The starting design is a 92-residue minibinder against an SRPBCC family protein from Haloarculaceae. Its N-terminal loop reaches between the target's strands and helices, while its first and third helices rest on a largely hydrophobic helical stretch. All structures and binding outcomes here are computed predictions, not measurements.

Target sequence: MPRIQRETRIDAPRERVFDLARHVEAHVATMPDEEAVAGTGLLGPGDRVTFRAPQFGVPFELAAEVVGFDRPRRFRDVQRSGVFGSLSHEHTFEEVEGGTLMRDDVRFSMPFGPLGRLGAPVARWRLRRLVDYHAKALKRLAEGENWRRYLDD

Starting binder: MFFPFLFANDNDKDDDDLSDDEIENKKLSQKLAMRFLALFALLGQYPEYADIILSRLADVIAEARRERADRPTIRDMAKSYRGFVKYVEENQ

Backbone model:
Amino acid sequence: MPRIQRETRIDAPRERVFDLARHVEAHVATMPDEEAVAGTGLLGPGDRVTFRAPQFGVPFELAAEVVGFDRPRRFRDVQRSGVFGSLSHEHTFEEVEGGTLMRDDVRFSMPFGPLGRLGAPVARWRLRRLVDYHAKALKRLAEGENWRRYLDD
Amino acid sequence: MFFPFLFANDNDKDDDDLSDDEIENKKLSQKLAMRFLALFALLGQYPEYADIILSRLADVIAEARRERADRPTIRDMAKSYRGFVKYVEENQ
């Protein structure tokens, strides 16, 4: 099963980073070609979100659900509908001196059985870049002033 | 939070230490990988058109080589392509 594991040091309080990571509108702000067509605000246990992004003139959608939740230490979401055979994303947040160590642990399977498995290296490479891109954007949001637009502080 | 699509735009304008050529190569490599994955999805969905789709996959790889996309991206696409060809031949 293809797996992506990334760590990101963020110079911000753990509760801020955790809440930004689960905030639908904050996610959309970091991913400018995506829109949320269902779900809003701070996602909690059992909450669902559906994102849409156009690719090659086709609007692809992914529906995700929060299935694990332990604020502010971790949450886990899974694909309920989308382009993967399966996808699970574990987010963990550890307090460290001066901030937060955020970990992204993504596990996924390809569609189309054995044929899909042959494309996994390219898909893994692409998904890893998206995880890194989002982590960098979240870091900028949490460390700057713009997080206040999504959270009460 | 999930990234819903392998195909999402990830143009990162804060690549501080990259030259203009490196940024353009990164964008090219991402664009071609996205196109490769879209053709792969079509191969999975419409296997009866495998010959045409494999030809288009080969074209993506040829463009990546011609335009000098990053070598790991070319390598992974080429390896996957060879697997697709073998799989299609073995499964009619």

In the binder's loop, F5 lies against target F51 and F60, and several aspartates pair with basic target residues. On the binder's helices, L37, F40, F84 and Y87 cover a target patch that includes F112, L115, L118 and V122. Each step mutates the best design so far, called the baseline.

## Step 1: M1D

Basically, M1D pushes predicted binding nowhere. Binder M1 makes backbone hydrogen bonds to target H89 and H91. Aspartate loses them and sits near the like charge of target D77, apparently at little cost. The baseline keeps methionine.

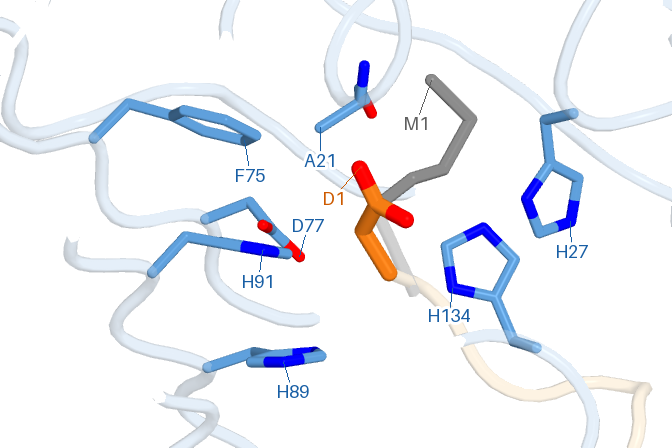
M1D, with the old side chain gray, the new one orange, and target residues including D77, H89 and H91 blue. In every panel, a dashed line is a polar contact in that particular model; only those that persist from model to model count as bonds in the text.

## Step 2: N11M/G44F/Y87V

For N11M/G44F/Y87V, the modeled result is a large loss relative to the baseline. Binder Y87 originally rests on target P114, L115 and L118, while N11 grazes target Y133 and G44 grazes target F112 and L115. The variant cannot be placed reliably. Crowding at 44 or lost aromatic surface at 87 could be responsible, but the effects cannot be separated.

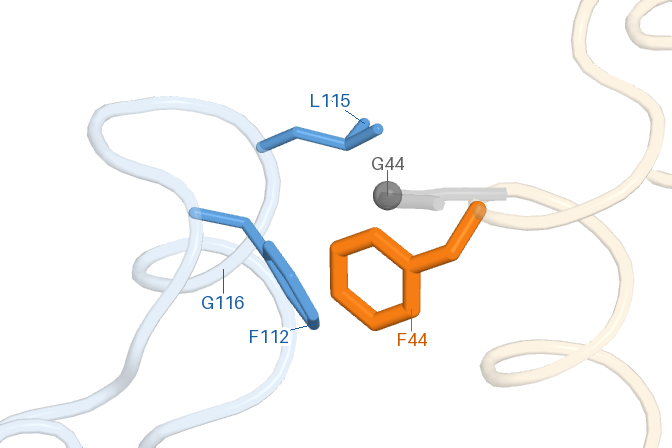
G44F with target F112, L115 and G116.

## Step 3: D10L

The prediction for D10L reads affinity-neutral. Leucine gives up salt bridges to target R126 and R129 but lies against R129, L130 and Y133. Nonpolar contact may offset the lost charge pairing. D10 stays in the baseline.

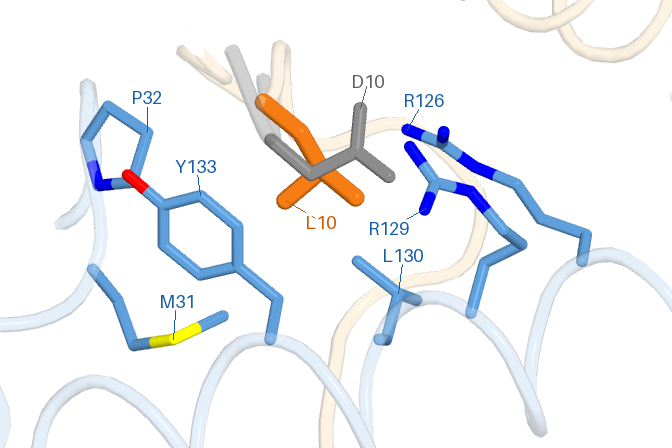
D10L with target R126, R129, L130 and Y133.

## Step 4: G44S

G44S is flagged as probably far looser than the baseline in the model, and is dropped. No dependable bound structure emerges. Since glycine sits just beside target F112 and L115, even a small side chain may not fit, which would also be consistent with step 2.

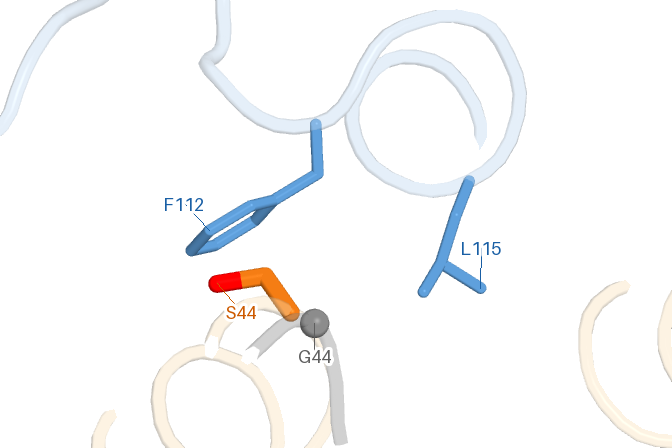
G44S laid onto the earlier design's pose, beside target F112 and L115.

## Step 5: A41F

What A41F produces is much tighter predicted binding. Alanine, on binder helix 1, scarcely reaches target F112, whereas phenylalanine extends to target V83, M110 and P111. The ring probably fills a hydrophobic space that a methyl group leaves open. Although binder L6 and F7 shed some contacts, this becomes the baseline.

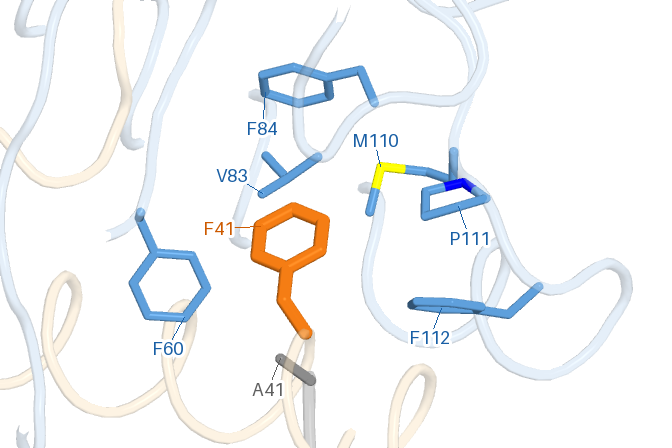
A41F with target V83, M110, P111 and F112.

## Step 6: T73L

T73L pushes computed binding sharply upward. On binder helix 3, threonine only brushes target W125, while leucine settles against it. A longer, nonpolar side chain plausibly suits the broad indole ring better. Binder L6 and F7 also regain contact with target L127 and Q55, respectively. L73 joins F41 in the baseline.

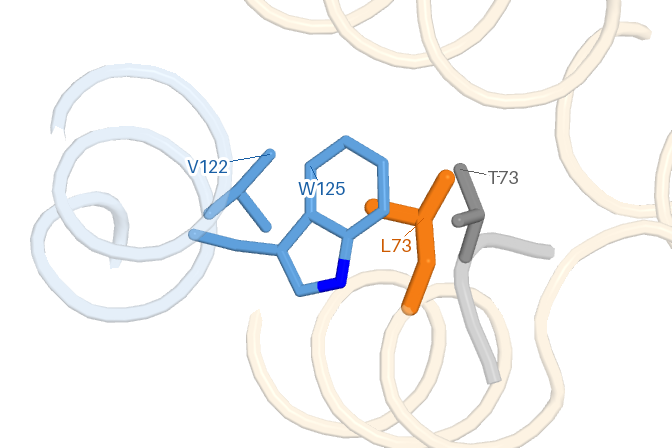
T73L with target V122 and W125.

## Step 7: F3P

When F3P is examined for binding, the predicted result is parity with the baseline. Binder F3 by now lies against target L62 and H89, and proline touches target L87 instead. The aromatic ring seems dispensable, but the baseline is unchanged.

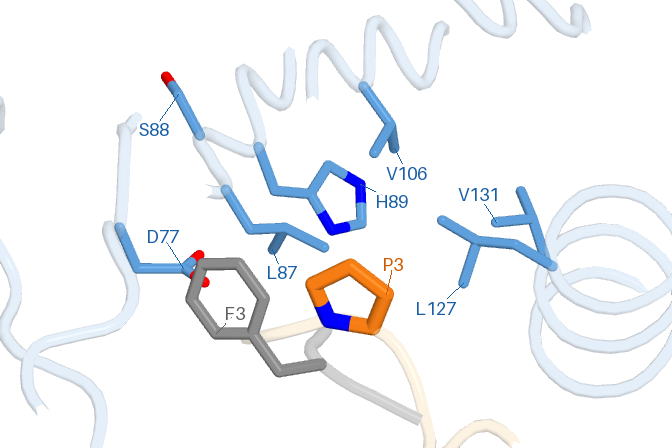
F3P with target D77, L87 and H89.

## Step 8: A38E

The computed annotation for A38E is affinity-neutral. Both side chains contact target F56 from binder helix 1. Glutamate may keep that contact through its carbon stem while its charge faces solvent. Alanine is retained.

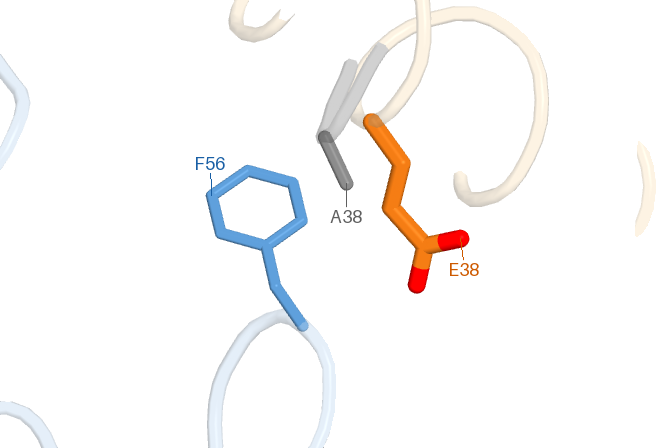
A38E beside target F56.

## Step 9: F7L

F7L is predicted to be probably indistinguishable from the baseline. Phenylalanine in the binder loop touches target Q55, F56 and F60, while leucine keeps only Q55. Binder F5 loses contacts too, so the contacts alone do not explain the tie. F7 stays.

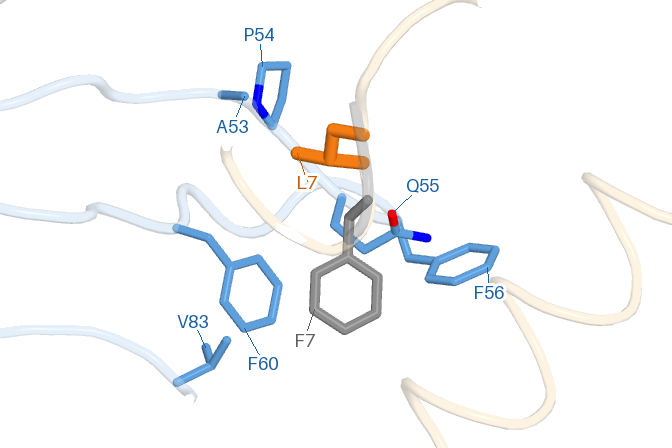
F7L with target Q55, F56 and F60.

## Step 10: F41M

What F41M produces in the model is essentially unaltered binding. Methionine still reaches target V83, P111 and F112, though not M110. This suggests that hydrophobic bulk matters more here than aromaticity. The baseline keeps F41.

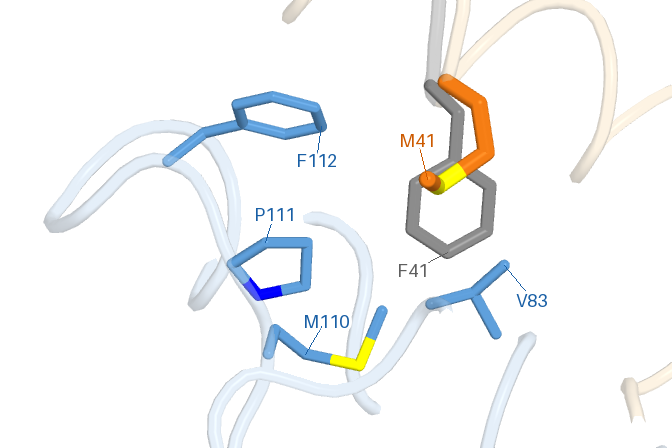
F41M with target V83, M110, P111 and F112.

## Step 11: F3P/D10L/Q30D

Together, F3P/D10L/Q30D push predicted binding upward. On binder helix 1, Q30 touches target W125 and hydrogen-bonds to R126, whereas D30 forms salt bridges with both R126 and R129. Binder L10 surrenders a salt bridge to target R126, keeps L130 and Y133, and adds contact with P32 and R129. Binder P3 has no stable partner.

F3P and D10L were each neutral on earlier baselines, which points toward Q30D, but it is never tested alone. Perhaps D30 takes over the arginines while L10 covers nonpolar surface. All three mutations enter the baseline.

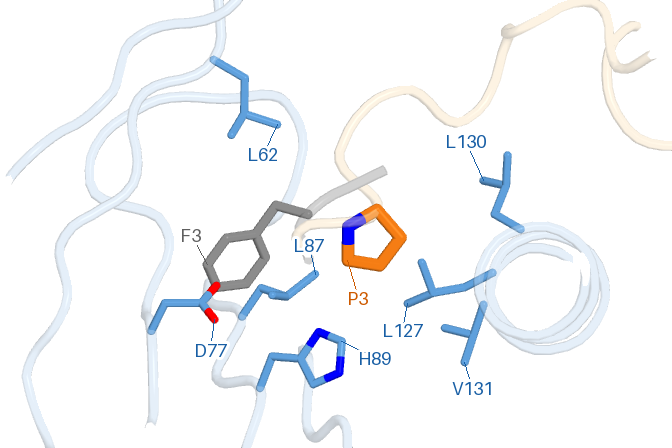
F3P with target L62, L87 and H89.

## Step 12: M1L

For M1L, modeled binding comes out level with the baseline. Leucine keeps the backbone hydrogen bond to target H91, adds one to A21, and moves from target H89, V131 and H134 to target H27, L43 and F51. The terminus seems to have several comparable resting places. M1 remains.

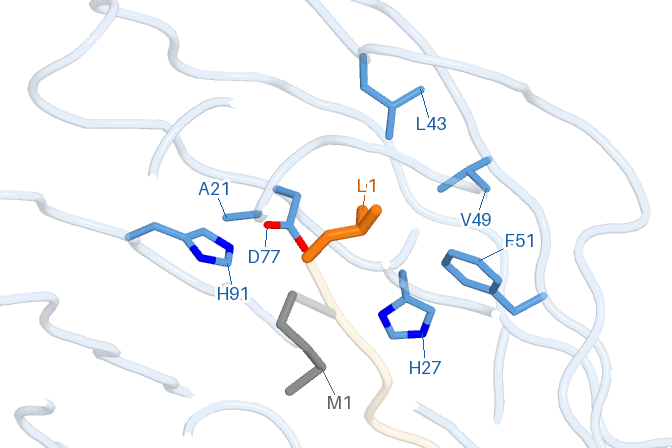
M1L with target A21, H27, L43, F51 and H91.

## Step 13: S80L

The prediction for S80L is strongly affinity-reducing. Serine on binder helix 3 hydrogen-bonds to the backbone of target L118. Leucine touches target L118 and G119, but its side chain cannot make that bond. The missing hydroxyl, the added bulk or both likely account for the loss, and S80 is kept.

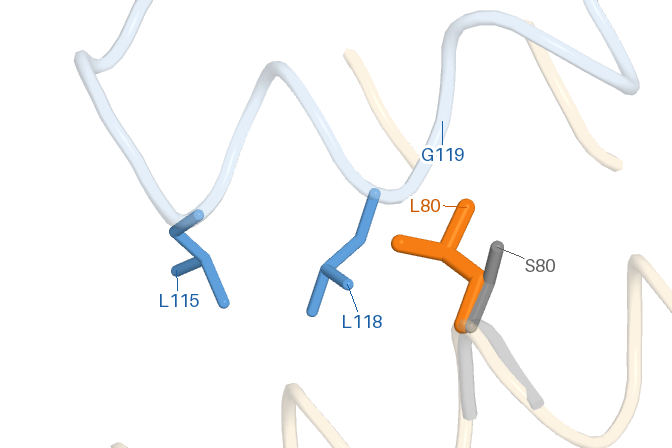
S80L with the old binder laid onto the new pose, near target L115, L118 and G119.

## Step 14: M1K

M1K is flagged as probably no different from the baseline in computed affinity. Lysine forms a salt bridge with target D104 and runs along target H91, M102, H134 and L138. Acidic, nonpolar and basic replacements all tie, suggesting that this side chain's identity matters little. The baseline stands.

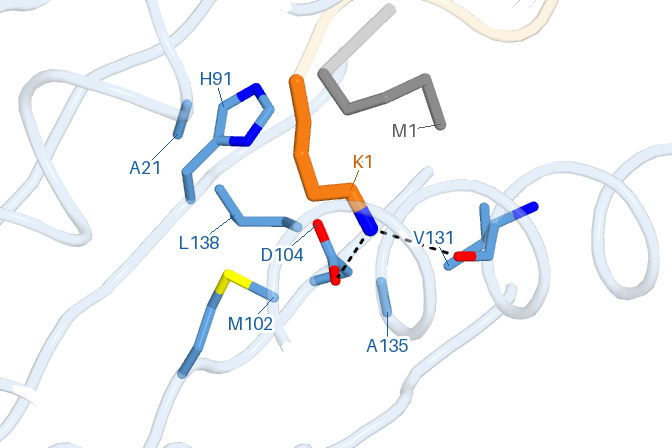
M1K with target H91, M102, D104 and L138.

## Step 15: F7L/N11F/D30F

What F7L/N11F/D30F produces is much weaker predicted binding. Binder F30 lies against target W125 and R129 but forfeits the salt bridges to R126 and R129. Binder positions 7 and 11 lose their backbone hydrogen bonds to target Q55 and Y133, respectively. Since F7L was tolerated earlier, the other mutations are likelier causes, though neither is isolated. None is carried forward.

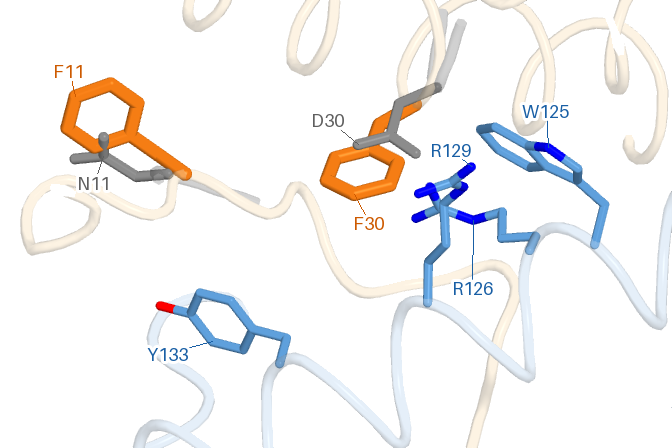
D30F and N11F with target W125, R126, R129 and Y133.

## Step 16: F41L

Basically, F41L leaves expected binding where it is. Leucine holds on to target V83 but loses M110, P111 and F112. Phenylalanine, methionine and leucine all reach V83 and alanine does not, so that reach may be what counts. F41 stays.

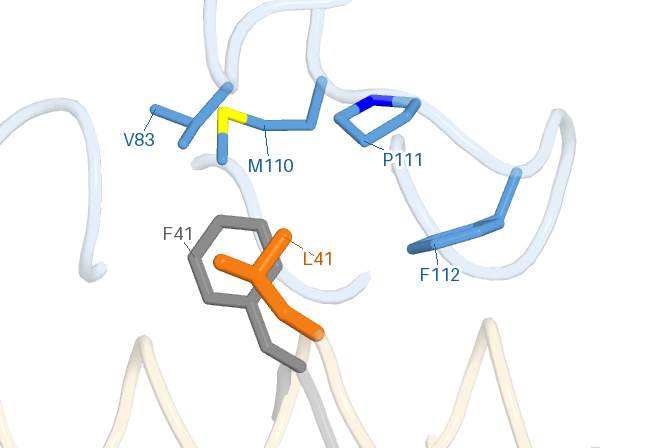
F41L with target V83, M110, P111 and F112.

## The resulting design

The best design comes from step 11 and carries F3P/D10L/Q30D/A41F/T73L. It is predicted to bind far better than the start, with a confidently modeled interface.

Final binder: MFPPFLFANLNDKDDDDLSDDEIENKKLSDKLAMRFLALFFLLGQYPEYADIILSRLADVIAEARRERADRPLIRDMAKSYRGFVKYVEENQ

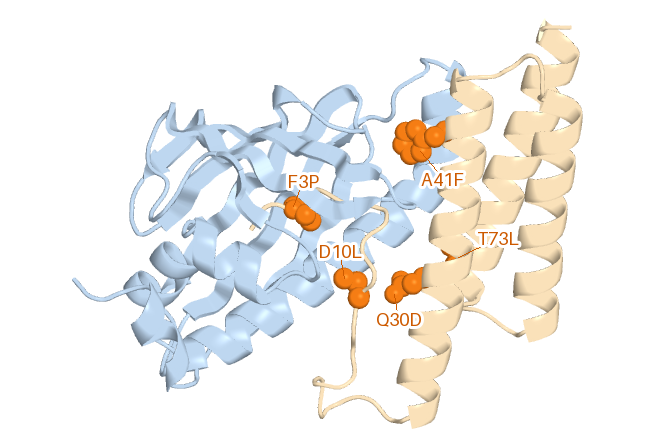
The final complex, with the target pale blue, the binder pale orange and side chains that differ from the start as orange spheres.

The predictions most clearly favor a large hydrophobic residue at binder position 41, reaching target V83, and leucine at 73 against target W125. They also favor aspartate at 30, facing target R126 and R129, in combination with binder L10 and P3. Binder F5, L6, L37, F40, F84 and Y87 supply nonpolar contacts in both the starting and final designs, though none is tested alone.

Binder positions 1, 3, 7 and 38 tolerate the single mutations tried without gaining from them. The predictions favor keeping glycine at 44 and a small hydrogen-bonding serine at 80, and they argue against placing aromatics at 11 and 30 together. Added hydrophobic bulk appears to suit this target where there is unfilled nonpolar space, and is best avoided where it would crowd the helices or remove the hydrogen bond to target L118.